Client: The target is a DUF5071 domain-containing protein from Paenibacillus: MNQELSALILRSKMDYERLEAVRMTDLCEIPEIIPHLLEWTQDLNWPVAIPIIEKLLAYPVFPIFTTQDGIWKDNVIQYYIRELSLEYKTAFTEELVRIVENPTDDEIDDEVVKSAASALEEINQFLLS

The starting design is a 63-residue minibinder: MLKKTVREYLRGPGLSALIEELREKGLDDVADEVEKLFEKSYNSEERKKFYKEVEEIIDKKLN

This is the structural model for those sequences.
Amino acid sequence: MNQELSALILRSKMDYERLEAVRMTDLCEIPEIIPHLLEWTQDLNWPVAIPIIEKLLAYPVFPIFTTQDGIWKDNVIQYYIRELSLEYKTAFTEELVRIVENPTDDEIDDEVVKSAASALEEINQFLLS
Amino acid sequence: MLKKTVREYLRGPGLSALIEELREKGLDDVADEVEKLFEKSYNSEERKKFYKEVEEIIDKKLN
């Protein structure tokens, strides 16, 4: 891991020093940090979570829903995907459809299906207008 | 009695509101325990364990 990258990886859910470094960084210059930043969106009660999501909204990233953590998936849908511009939001249409039509156990248990359906309805209403 | 369920508090950025309500109800020992458990959670496995333990602690206190 190079020195620049390792200096931007937060050390805890309360690492305000590195959170500020992330805020001051143009992530286009170091896109390898984005998967690391996404790890901090797992729990919205972590103090760094919402500021990191707000930073990520300026960058068109495509999180991978490979986790078995429905709460994490729901956080991404509700606070990241639904807040993206429509152009970037529509890139998630296929994954949102998969969640509604063929949900995994965690997506059922953590009520991710309802969130995905709502996000899809939002996208579809725009496309029909 | 809480204004929201523990699950409702913990799904969003609601932990601080839960802790504040516990302290307002005179349950500082419960609030302290929840804060200590929060300090330990760093990943999805520990976070889910944290949520379950918080639900159990509060259920015991509030019956």

Where does it sit?

Consultant: Against target loop residues S12, K13, D43 to W46, Q68 and D69, and helical residues W40, Q42, I71, W72, D74, Y79, D109 and D110. All structures and binding outcomes here are computed estimates, not measurements.

Client: Binder L15, in helix 2, rests on target N45 and hydrogen-bonds to it through its backbone. Does L15Y improve, impair or maintain binding?

Consultant: Predictions say it maintains it. Tyrosine keeps both contacts, perhaps explaining why. The start remains the running best.

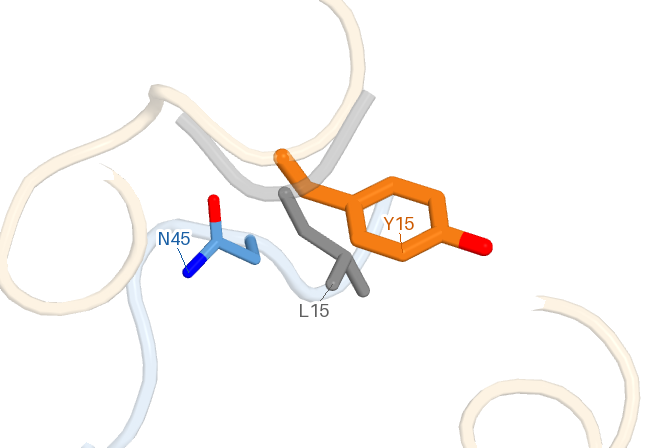
L15Y beside target N45, with the old side chain gray, the new one orange and target residues blue. The close-ups each come from a single predicted structure, whose polar contacts are dashed; the text counts only contacts that most of the models share.

Client: E39, in binder helix 3, grazes target K13 and M14. Is binding better after E39Q?

Consultant: Not better; about unchanged in the model. Glutamine's backbone bonds to target K13, and the lost charge seems unimportant.

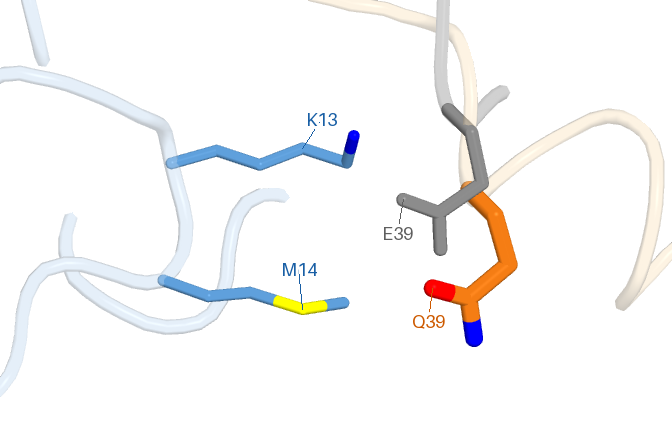
E39Q with target K13 and M14.

Client: Neighbouring F38 lies against target K13, N45 and W46, its backbone bonding to K13. Does F38W raise, lower or preserve binding?

Consultant: It is predicted to preserve it. The larger ring keeps target K13 but trades N45 and W46 for M14 and P47, apparently an even exchange in this design.

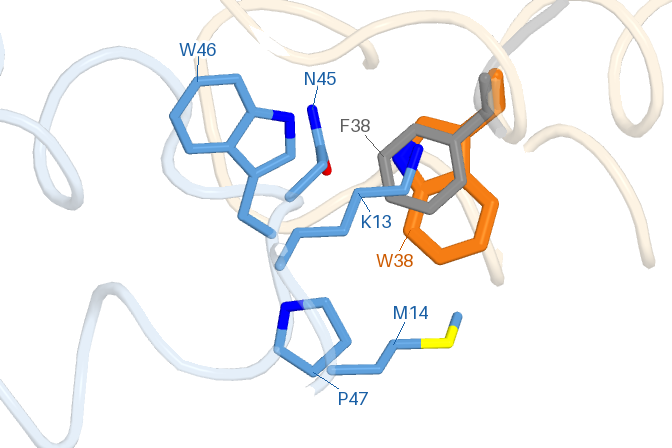
F38W with target K13, M14, N45, W46 and P47.

Client: R47, in binder helix 4, touches target D43 and I71, bonds to Q42's backbone and salt-bridges D69. How does R47Y affect the bound state?

Consultant: It is predicted to be destabilised, with no reliable pose. Tyrosine cannot form the salt bridge, a plausible cause.

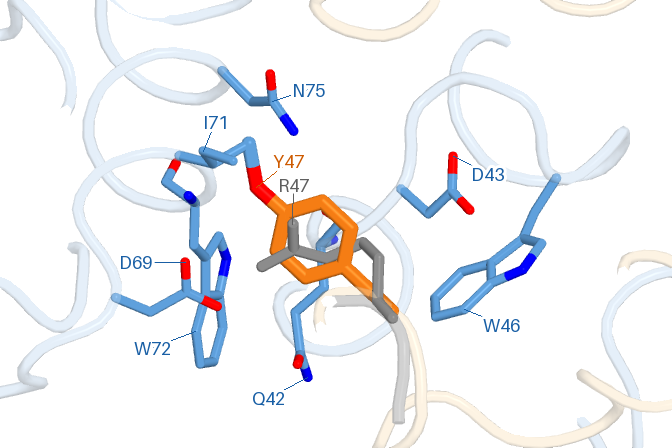
R47Y with target Q42, D43, W46, D69, I71, W72 and N75.

Client: Back to binder F38, against target K13, N45 and W46. What is your estimate for F38Y?

Consultant: It likely maintains binding. Tyrosine keeps those contacts, presumably through its similar ring, and adds a hydrogen bond to target N45's backbone without evident benefit.

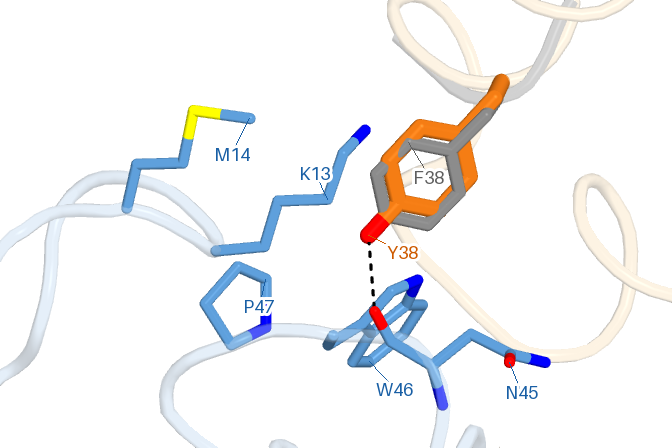
F38Y with target K13, M14, N45, W46 and P47.

Client: Is binding better after R47P, replacing the binder's partner for target D69?

Consultant: No, it is predicted to be worse, and no dependable pose emerges. Proline lacks arginine's reach and charge, and may also distort the helix.

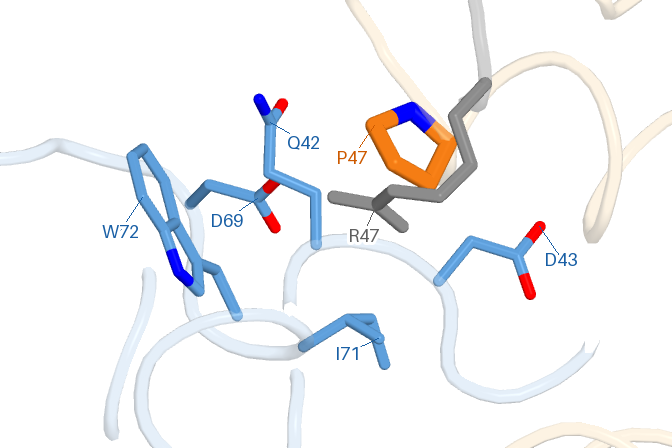
R47P with target Q42, D43, D69, I71 and W72.

Client: Binder loop residue P13 nestles against target L44 and Y79. Does P13Q raise, lower or preserve binding?

Consultant: It preserves it, by prediction. Glutamine keeps target L44 and exchanges Y79 for I50, so proline's ring seems dispensable.

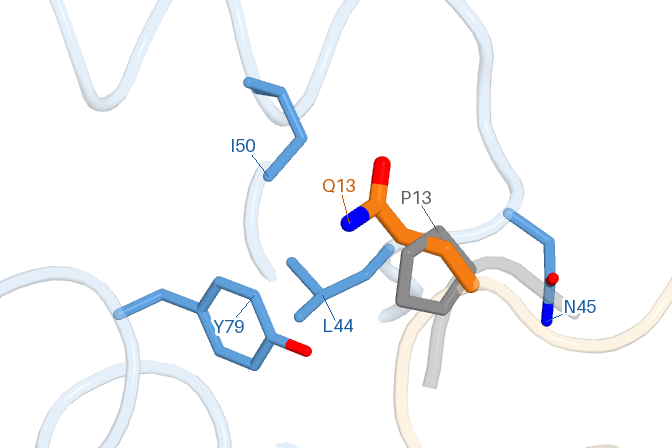
P13Q with target L44, N45, I50 and Y79.

Client: R11, in binder helix 1, touches target I71, salt-bridges D74 and bonds to D110's backbone. How would you characterise R11Y?

Consultant: The modelled complex is destabilised, and its pose uncertain. This acidic patch probably needs a long, positive side chain.

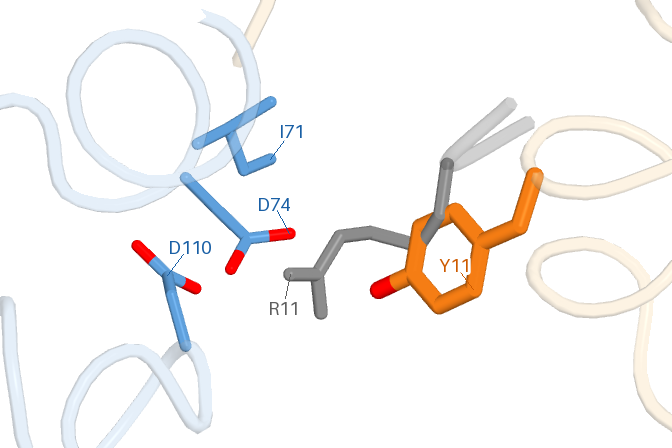
R11Y laid onto the earlier design's pose, with target I71, D74 and D110.

Client: Does L15R, at the binder leucine resting on target N45, improve, impair or maintain binding?

Consultant: It likely impairs it; the binder finds no convincing placement. Since tyrosine is accepted, charge in this packing position is a likelier problem than size.

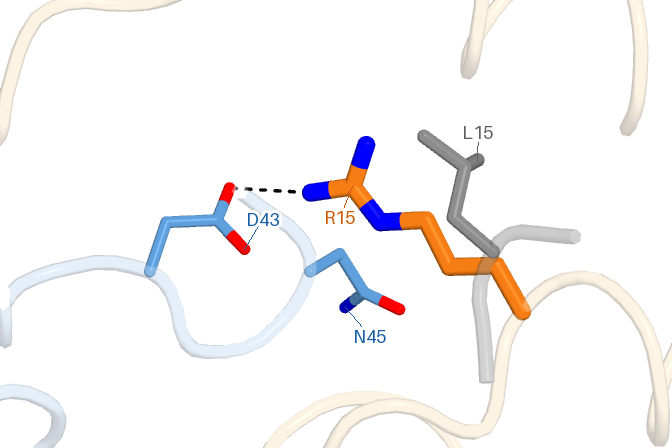
L15R with target D43 and N45.

Client: Y51, in binder helix 4, hydrogen-bonds to target D43 and touches D43 and I71. Is binding better after Y51M?

Consultant: No, predicted binding is about the same. Methionine makes no consistent contact, suggesting tyrosine contributes little, though a salt bridge appearing between binder R7 and target D110 could compensate. The start is still the running best.

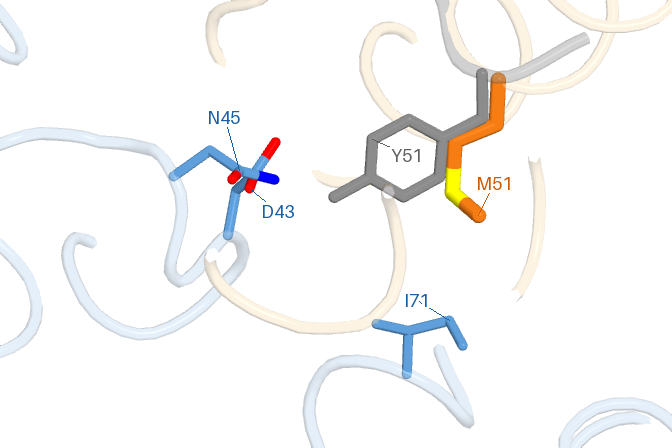
Y51M with target D43, N45 and I71.

Client: Binder loop residue Y42 only brushes target K13 and W46. Does Y42D raise, lower or preserve binding?

Consultant: It raises predicted binding greatly. Aspartate salt-bridges target K13, so complementary charge probably achieves what a loosely placed ring cannot. This mutant becomes the running best.

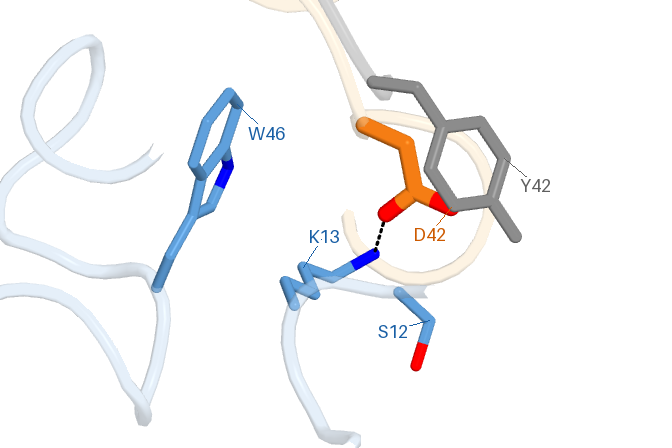
Y42D with target S12, K13 and W46.

Client: On that design, how does F38M affect the complex? It replaces the binder ring against target K13, N45 and W46.

Consultant: The predicted bound state is strongly destabilised, with no trustworthy pose. Flexible methionine is hydrophobic but probably cannot replace a flat ring of this shape.

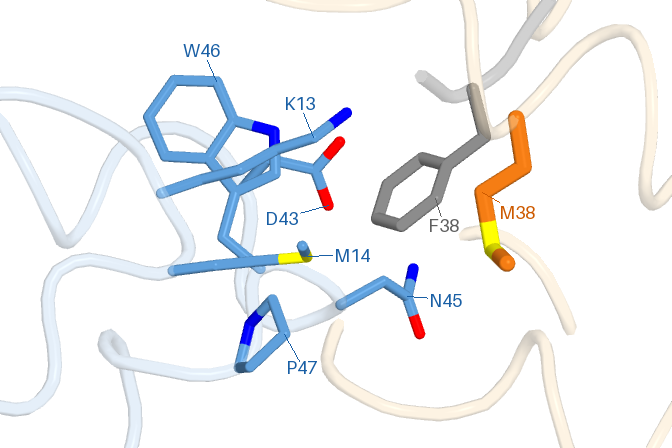
F38M with target K13, M14, D43, N45, W46 and P47.

Client: S44, in binder helix 4, hydrogen-bonds to target D69 and, through its backbone, to Q42. What is your estimate for S44Q?

Consultant: It likely improves binding. Glutamine keeps both bonds and reaches far enough to lie against target Q42 and W72, which may explain the gain. Binder S41 also gains a bond to target W46, while binder R47 loses its bond to target Q42. Y42D/S44Q is now the running best.

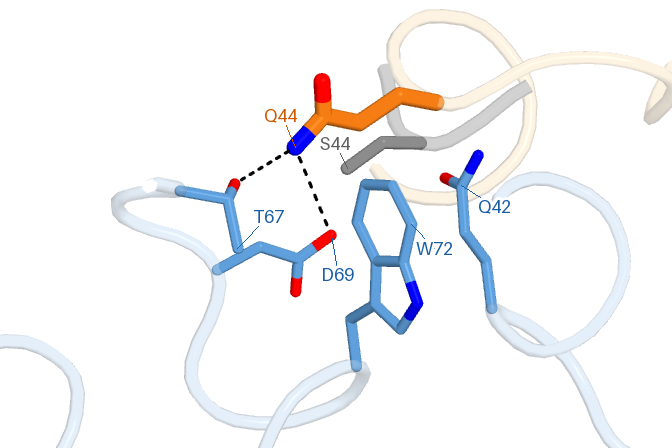
S44Q with target Q42, T67, D69 and W72.

Client: Binder R47 now touches target Q42, D43, W46 and I71, still salt-bridging D69. Is binding better after R47S?

Consultant: No, it is far worse in the model. Serine bonds to target D43 but loses the packing and salt bridge, and binder L10, R11 and S41 lose contacts too. Arginine's length and charge appear to brace the interface.

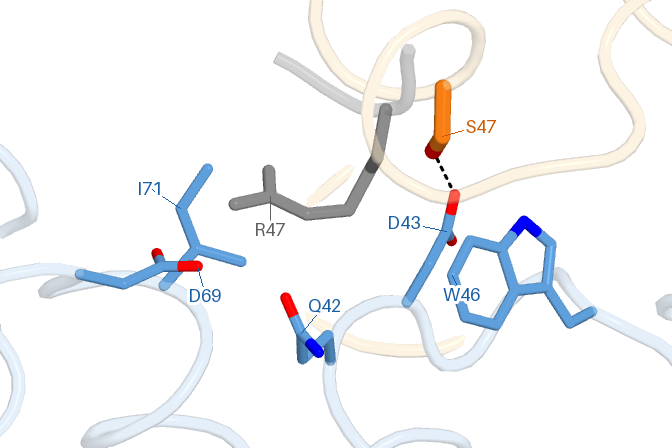
R47S with target Q42, D43, W46, D69 and I71.

Client: Binder Q44 lies against target Q42 and W72 and bonds to Q42 and D69. Does Q44D raise, lower or preserve binding?

Consultant: It sharply lowers predicted binding. Aspartate merely skims target Q42, and binder S41 loses its bonds to target W46. The shorter, negative side chain is probably repelled by target D69.

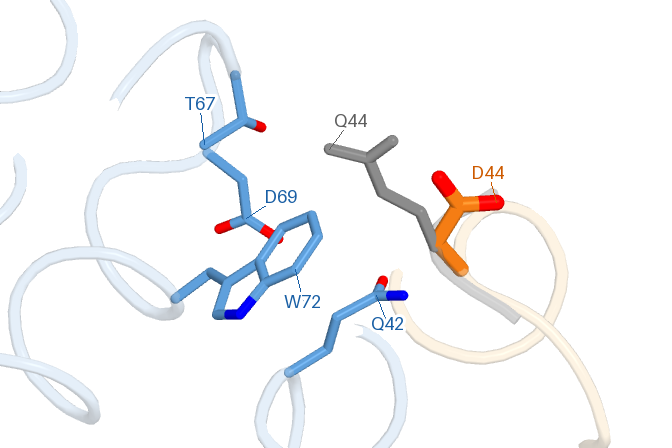
Q44D with target Q42, T67, D69 and W72.

Client: V54, in binder helix 4, makes no lasting target contact. How would you characterise V54A?

Consultant: The computed bound state is stabilised. Alanine stays clear of the target too; binder P13 gains contact with target N45, while binder G12 loses its bond there. These contacts don't explain the gain. Y42D/S44Q/V54A becomes the running best.

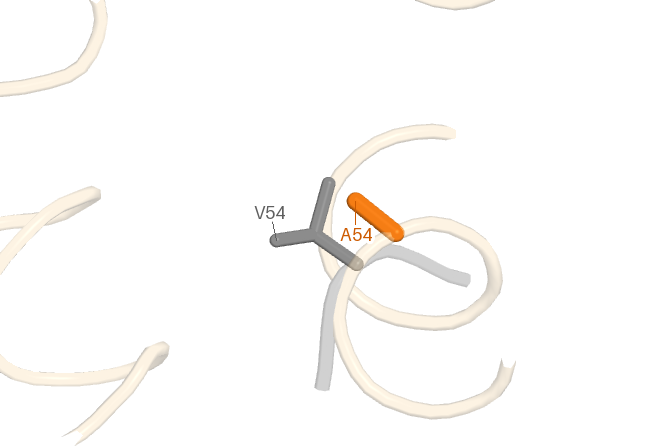
V54A, with no target residue close enough to be drawn.

Client: Binder F38 still lies against target K13, N45 and W46. On this design, does F38W improve, impair or maintain binding?

Consultant: It likely impairs it severely. Tryptophan again trades target N45 and W46 for M14 and P47, but now binder S41 loses a bond to target W46, and binder R11 and P13 lose packing. The edited interface may be less able to accommodate the bulkier ring, so an edit neutral in one design can hurt another.

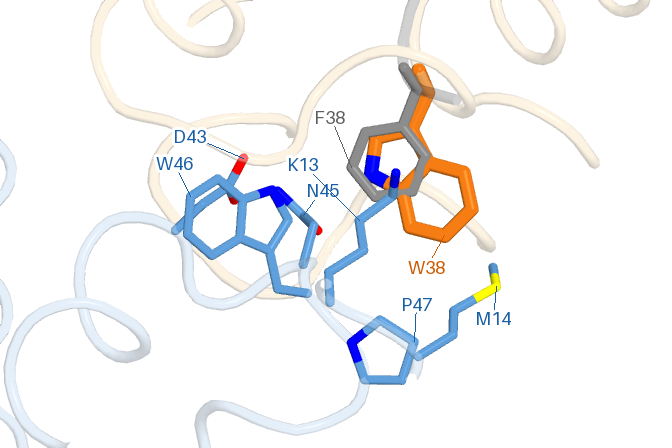
F38W with target K13, M14, D43, N45, W46 and P47.

Client: Which design is best overall?

Consultant: Y42D/S44Q/V54A, predicted to bind far better than the start, with a confidently modelled interface: MLKKTVREYLRGPGLSALIEELREKGLDDVADEVEKLFEKSDNQEERKKFYKEAEEIIDKKLN

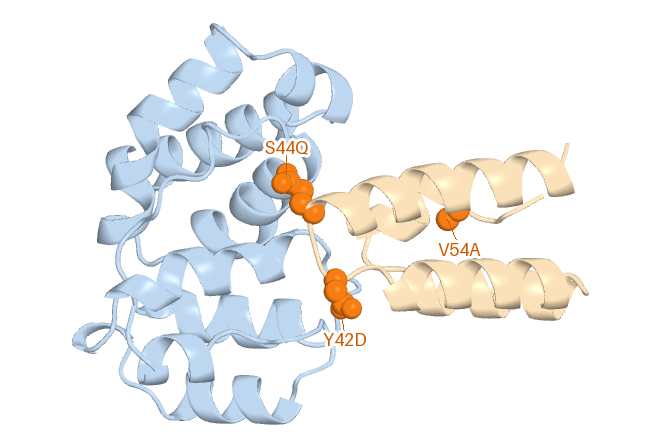
The final complex, target pale blue and binder pale orange, with side chains that differ from the start as orange spheres.

Client: What does this target want from a binder?

Consultant: The predictions favor matched charges: binder R11 at target D74, binder R47 at target D69, and binder D42 at target K13. Between them, the binder backbone at L10, G14 and L15 bonds to target N45.

They also favor phenylalanine at binder position 38, against target N45 and W46, with tyrosine tolerated in the starting design. Binder position 44 suits a long, neutral hydrogen-bonding side chain that reaches target W72, and alanine helps at 54 for unclear reasons. Binder positions 13, 39 and 51 each accept the one edit tried.

They argue against replacing binder R11 or R47, and against arginine at binder position 15, aspartate at 44, and methionine or, in the improved design, tryptophan at 38.